The target was a HIRAN domain-containing protein from Astrocoeniina, possibly a single domain of a longer chain. The site combined a helix and tail at its C-terminal end with neighbouring strands and loops, and the binder was a helical minibinder of 63 residues.

Target sequence: MNGATNTYEMESEIRGYHVYGSSWKPKIGDFLLTDREVSNEDDKFAVAVYEELGINGKKIVGHLPMEFIRIASYFIENGGEISCKVTGKRKLSKGPRGGMAIPCKLFWTSSNKRHVKKLDALIAAEKIKILRRYGLRV

Starting binder: SKKKREQKRVQKAFRAVRYLFFMDKSNKKLYINALDQLIEKAKKAGDKKTLSKAIKLKKEIAS

This is the structural model for those sequences.
């Protein structure tokens, strides 16, 4: 039987860290889970990053970049899982929106090989949309 | 003013290109093309600071 897990990796960042409090001290190598934040009234596609607290449950420590949340939300809704590994210290984001961010690597996993294979093209299309949004021809 | 608004737009576009290159270093041709466009936009807007930064990043990517 075919039980293989398929994985897509990309560099990213955790945003909104300072909004959710200072109790979480990110360390390089920390692994964090993500999930759809369906209760988010401001953004129905929001994907939160969680710190596991053991028997105390879990706590939101940030969000995935808005540029990818539609892709991320759909992927999770259809049985995928996204985790992130902290790869650097907290810093000012170099991105177009600014703010504090924590560098990370995202791991998109699913038993559905087709869903994982589509991610590269979907992510590439979003990057091109970003460039066009700022008036660049690609 | 329109000139200052265009400078702000050019600055935001430069930050977007820098961010995308940081996240995806494998597509140098795409980002070099974007930086060429930004150099011309920065010249037109009179944004000497962004012009200098765009030239420097293009040189870094091309090396």
């Amino acid at each position: 039987m075919n039980g293989a897990t398929n994985t897509y990796e990309m560099e990213s960042e955790i945003r909104g860290y300072h909004v959710y409090g200072s109790s979480w001290k990110p360390k390089i190598g920390d692994f964090l889970l993500t999930d759809r934040e369906v209760s988010n009234e401001d953004d129905k596609f929001a994907v939160a990053v969680y710190e596991e607290l053991g028997i105390n449950g879990k706590k939101i420590v940030g969000h995935l970049p808005m540029e990818f949340i539609r892709i991320a939300s759909y992927f999770i809704e259809n049985g995928g899982e996204i985790s992130c590994k902290v790869t650097g210290k907290r810093k000012l984001s170099k991105g177009p929106r600014g703010g504090m961010a924590i560098p990370c690597k995202l791991f998109w996993t699913s038993s559905n090989k087709r869903h994982v294979k589509k991610l590269d093209a979907l992510i590439a299309a979003e990057k091109i949309k970003i460039l066009r949004r700022y008036g660049l021809r690609v | 003013s329109k000139k200052k608004r265009e400078q702000k737009r050019v600055q935001k576009a430069f930050r977007a290109v820098r961010y995308l290159f940081f996240m995806d270093k494998s597509n140098k041709k795409l980002y070099i093309n974007a930086l060429d466009q930004l150099i011309e936009k920065a010249k037109k807007a009179g944004d000497k600071k962004t012009l200098s930064k765009a030239i420097k990043l293009k040189k870094e990517i091309a090396s």

Structures and outcomes alike were computed, not measured, with each effect judged by comparing predicted interfaces. Every mutant was built on and compared with the parent sequence, meaning the best design up to that point.

The first mutant combined K3R in the binder's first helix with K48T in its third, replacing lysines that had no stable contact with the target. The pair was predicted to be neutral and was not kept. The new residues made no lasting contact either, which probably explains the indifference.

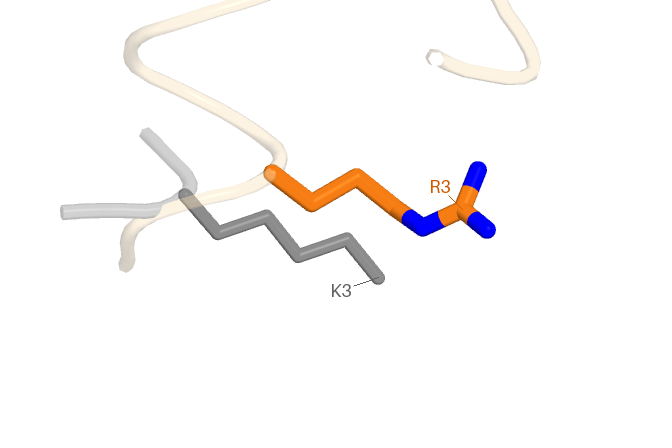
The K3R swap, with the old side chain in gray and the new one in orange; target residues, otherwise blue, are too distant to appear. Throughout, dashed lines are the polar contacts of just the one model drawn; some don't hold up in repeat predictions, and the text doesn't count them.

D24E and L38F were tried together. Binder loop residue Asp24 had formed a salt bridge with target Lys127, and Leu38, in the second helix, had rested on target Leu136. The mutant was predicted to bind far worse. It could not be placed reliably on the target; either larger side chain may have disturbed the fit, but their effects could not be separated.

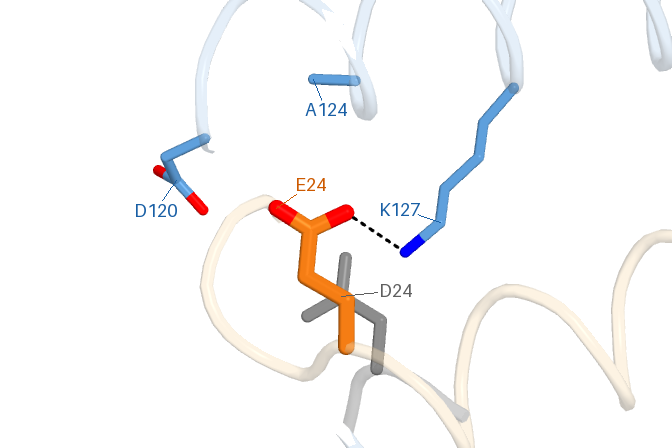
The D24E swap beside target Asp120, Ala124 and Lys127.

M23Y replaced a first-helix methionine that lay against target strand residues Glu11 and Ser12. Predicted binding was essentially unchanged, and methionine stayed. Tyrosine kept those neighbours and added a hydrogen bond to target Glu13, perhaps worth little on a polar surface where water competes.

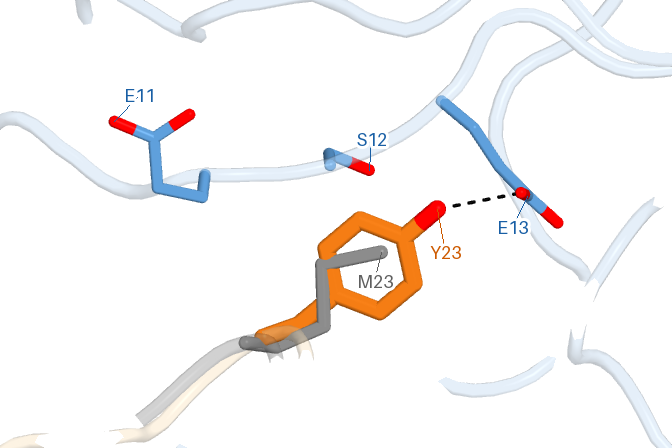
The M23Y swap with target Glu11, Ser12 and Glu13.

Y19F removed the hydroxyl from binder Tyr19, a first-helix residue lying along the target loop of Lys94, Gly95 and Pro96. The swap was predicted to strengthen binding greatly, and this mutant became the parent sequence. The ring now sat among target Glu13, Pro65, Glu67, Phe68 and Lys94, while binder Arg15 took up Gly95 and Pro96 and binder Phe22 reached target Ser12. Without a hydroxyl needing a polar partner, the ring could probably settle further into this recess.

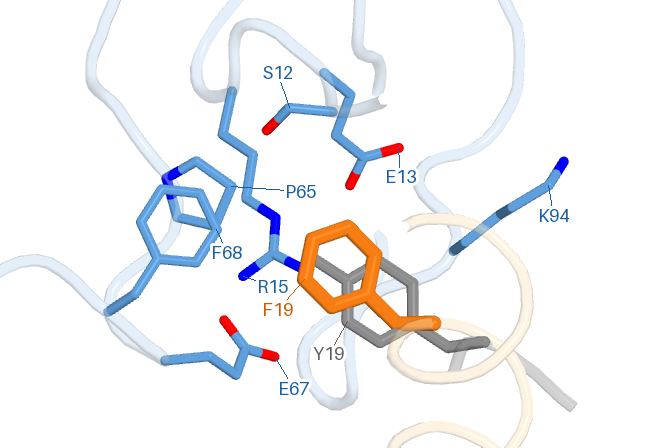
The Y19F swap among target Glu13, Pro65, Glu67, Phe68 and Lys94.

In A13F, a large ring replaced the first-helix alanine that touched target Tyr134. The result was a much poorer predicted binder. No dependable bound arrangement emerged, which suggests too little room for phenylalanine where the two chains met.

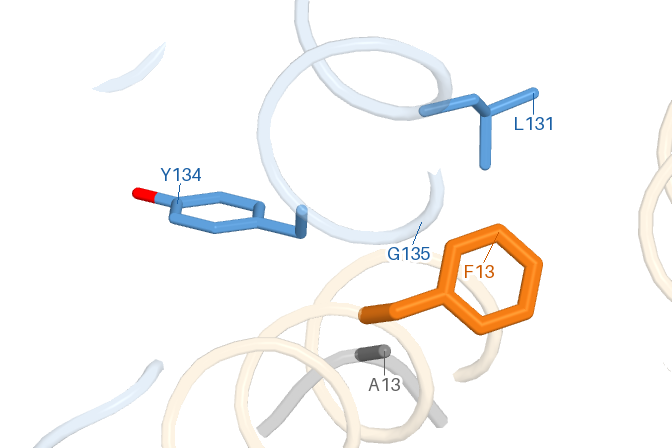
The A13F swap near target Leu131, Tyr134 and Gly135.

One helical turn along, A16I enlarged another alanine, whose only partner in the parent sequence was target Tyr134. This was predicted to be beneficial and was carried forward. Isoleucine retained Tyr134 and also reached target Glu67, Pro96 and Ile130, apparently filling a largely nonpolar gap between the target's helix and loops.

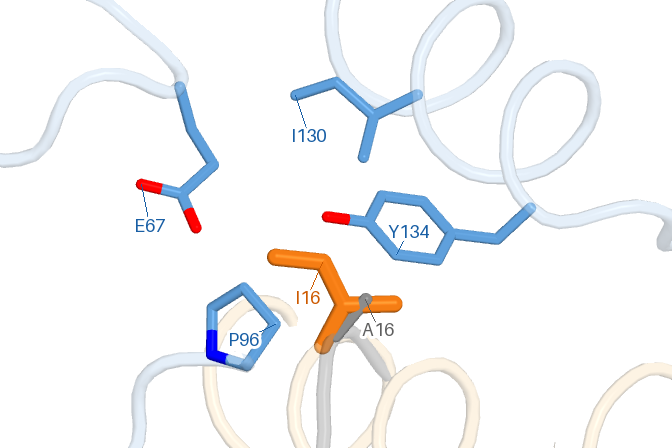
The A16I swap surrounded by target Glu67, Pro96, Ile130 and Tyr134.

R15V shortened binder Arg15, which had leaned on target Gly95 and Pro96. It was predicted to weaken binding sharply. Valine touched the same residues, so local contacts did not explain the result. A hydrogen bond between binder Tyr31 and target Lys127 disappeared, and valine's low preference for helices may also have mattered.

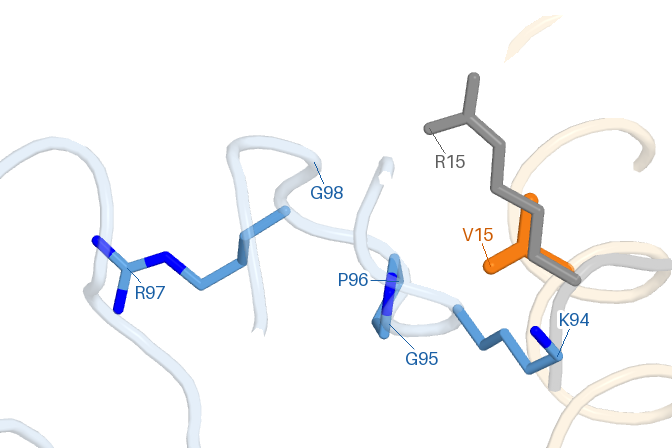
The R15V swap alongside the target loop from Lys94 to Gly98.

Another mutant paired N27H with N33A. Binder loop residue Asn27 had no persistent target contact, whereas Asn33, in the second helix, hydrogen-bonded to the backbone of target Arg137. The mutant was predicted to bind better, and both swaps entered the parent sequence. His27 lay against Asp120, Ile123 and Ala124 of the target helix and hydrogen-bonded to Asp120 and Lys127, while Ala33 only grazed target Val138. The new foothold on the helix plausibly outweighed the lost hydrogen bond, although neither swap was tested alone.

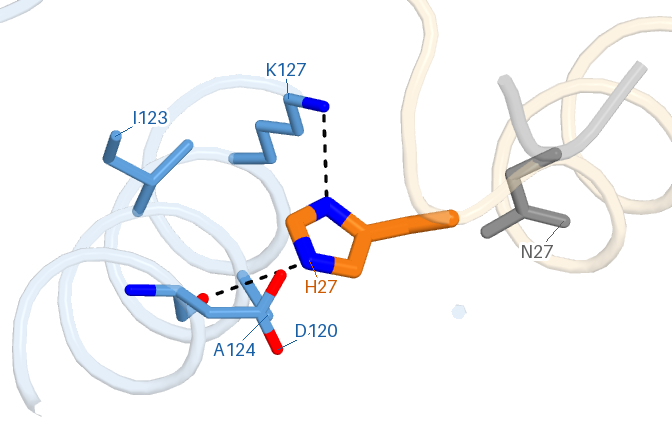
The N27H swap with target Asp120, Ile123, Ala124 and Lys127.

Q37W changed a second-helix glutamine that lay over target Leu136 and Arg137 and hydrogen-bonded to the Arg137 backbone. The swap was predicted to be harmless but no real help, so glutamine remained. Tryptophan covered the same residues and bonded to the backbone of target Gly135 instead, seemingly an even exchange.

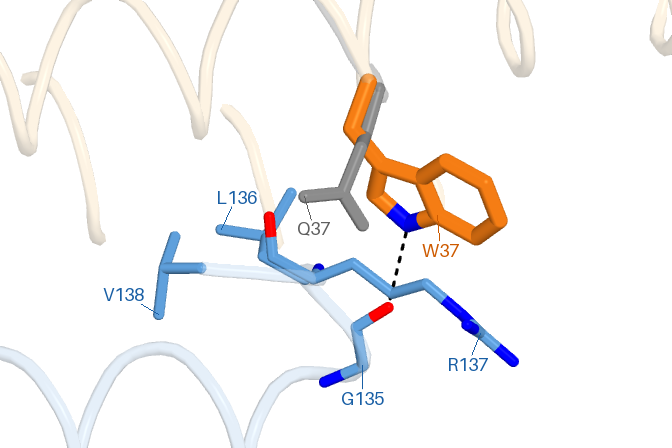
The Q37W swap against the target tail from Gly135 to Val138.

A34S and Q37L altered the second helix together, at an alanine nestled against target Leu131 and at that same glutamine. The combination was predicted to be highly deleterious. Ser34 only brushed target Leu131, Leu136 and Val138, and Leu37 kept Leu136 but lost Arg137 and the backbone hydrogen bond. A hydroxyl in a greasy patch, the missing bond, or both could have been responsible.

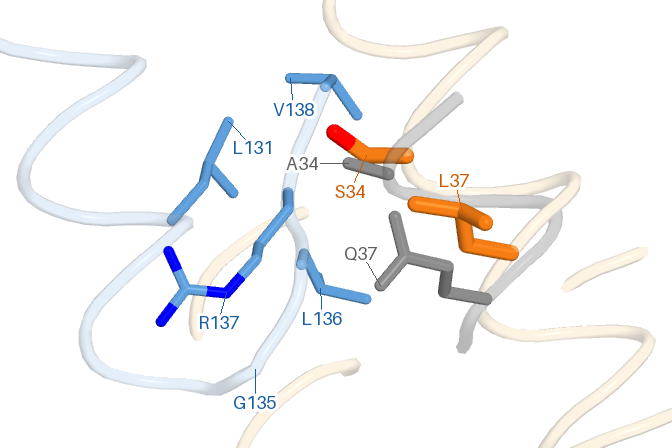
The Q37L and A34S swaps near target Leu131, Leu136, Arg137 and Val138.

I16E put a charge in place of binder Ile16, which contacted target Glu67, Pro96, Ile130 and Tyr134. Binding was predicted to weaken. Glutamate kept those neighbours and even hydrogen-bonded to Tyr134, but its negative charge lay close to Glu67. Repulsion and the cost of burying a carboxylate probably outweighed the new bond.

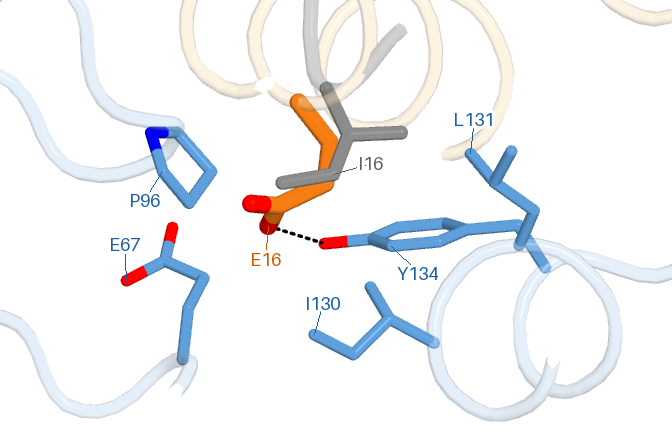
The I16E swap among target Glu67, Pro96, Ile130 and Tyr134.

I16V trimmed the same isoleucine and came with M23I. By then binder Met23 touched target Glu11, Glu67 and Phe68, and its backbone hydrogen-bonded to that of Glu11. This mutant was a far poorer predicted binder. Val16 no longer reached Glu67 or Ile130, while Ile23 lost Glu67 and the backbone bond. Shorter reach at either position may have loosened the interface.

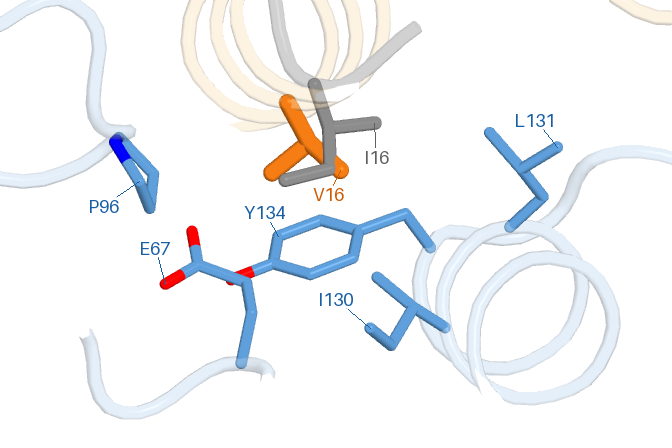
The I16V swap with target Glu67, Pro96, Ile130 and Tyr134.

L30A cut back a second-helix leucine seated among target Lys127, Ile128, Leu131 and Val138. It was predicted to be very harmful. Alanine retained only a glancing contact with Val138, so the swap most likely emptied a hydrophobic pocket between the target's helix and tail.

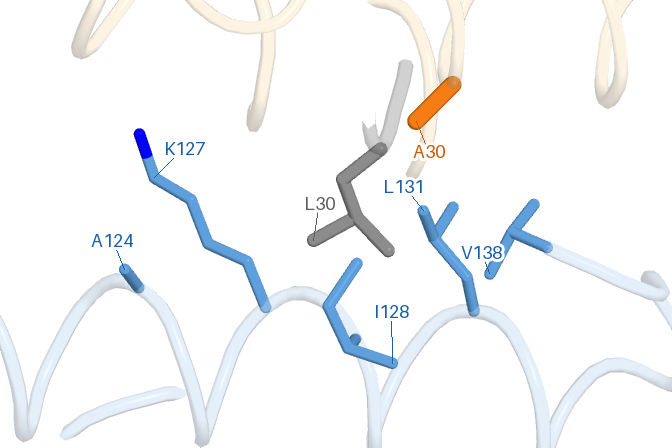
The L30A swap facing target Lys127, Ile128, Leu131 and Val138.

F19Y restored the hydroxyl to binder Phe19, whose ring now touched target Glu13, Pro65, Glu67 and Lys94 through Pro96. The mutant was predicted to bind worse. Tyrosine gained a hydrogen bond to Glu67 but lost Glu13 and Pro65, and binder Ile16 and Leu20 parted from Glu67. As before, the plain ring appeared to fit the recess better.

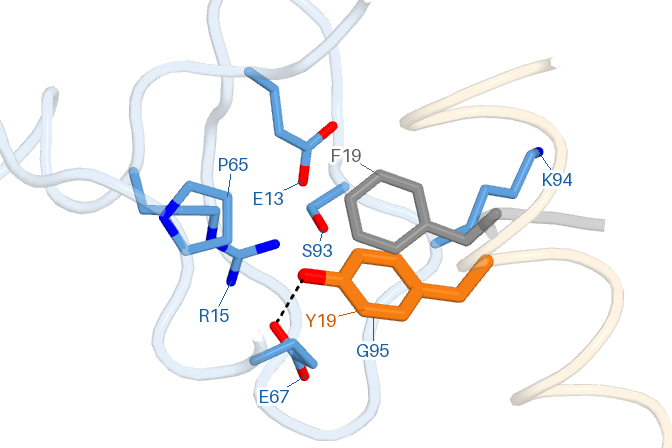
The F19Y swap with target Glu13, Pro65, Glu67, Lys94 and Gly95.

F19K replaced that ring, in the same recess, with a flexible, positively charged chain. A large loss of binding was predicted. Lysine formed a salt bridge with target Glu67, but gave up the ring's other contacts and came close to the like charge of the target's own Arg15, with which it also made a backbone hydrogen bond. The ion pair apparently could not replace nonpolar packing.

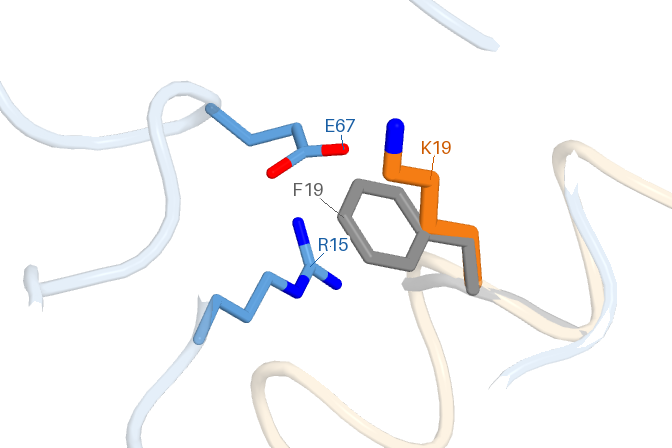
The F19K swap near target Arg15 and Glu67, with the old binder overlaid on the new pose.

A34G removed the methyl group with which binder Ala34 met target Leu131. This was predicted to be strongly deleterious. Glycine lost Leu131 and merely skimmed target Leu136 and Val138, and its flexibility may also have destabilized the second helix. Serine had likewise loosened the Leu131 contact, suggesting that a small nonpolar side chain suited this spot.

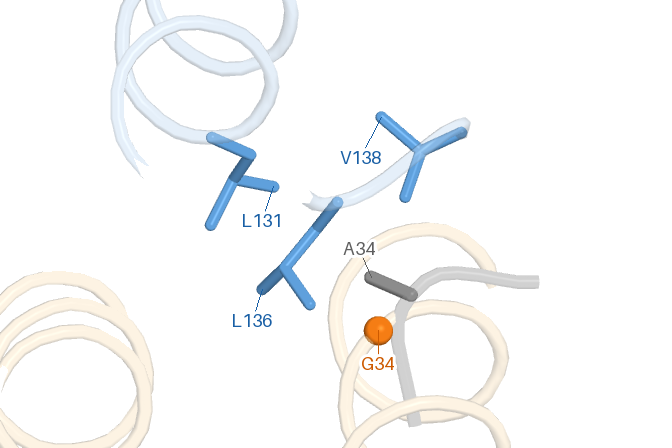
The A34G swap near target Leu131, Leu136 and Val138.

The best design overall carried A16I, Y19F, N27H and N33A. It had a confidently modelled interface and was predicted to bind far better than the starting binder.

Final binder: SKKKREQKRVQKAFRIVRFLFFMDKSHKKLYIAALDQLIEKAKKAGDKKTLSKAIKLKKEIAS

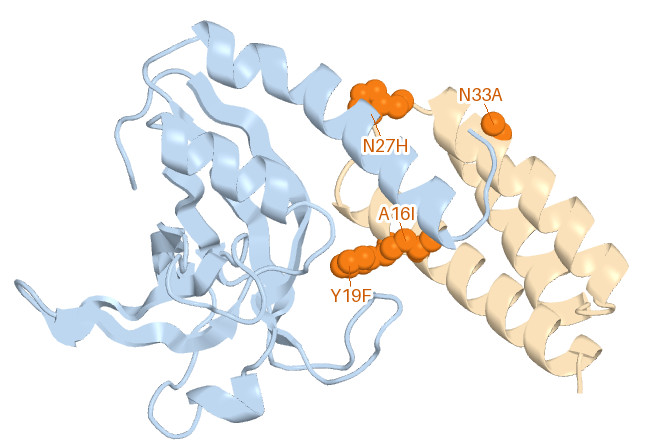
The final complex, with the target in pale blue, the binder in pale orange and side chains that differ from the start as orange spheres.

For this target, the predictions favored nonpolar side chains of the right size at the centre of the interface. On the binder, that meant phenylalanine at 19 in the recess by target Pro65 and Glu67, isoleucine at 16 between target Pro96, Ile130 and Tyr134, and leucine at 30 and alanine at 34 against target Leu131. Binder Leu20, never varied, joined the target's loop and helix surfaces. Around this core, the favored design kept binder Arg15 by target Pro96, Asp24 paired with target Lys127, and Gln37 bonded to the backbone of the target's tail. It also placed His27 by target Asp120, a swap supported only in combination with Ala33. Tyrosine at 23 and tryptophan at 37 were tolerated without predicted gain.

The predictions argued against a bulky ring at binder position 13, valine at 15, and shrinking 30 or 34. They also disfavored charge at 16 or 19 and a hydroxyl on the ring at 19, even when these offered a new hydrogen bond or salt bridge.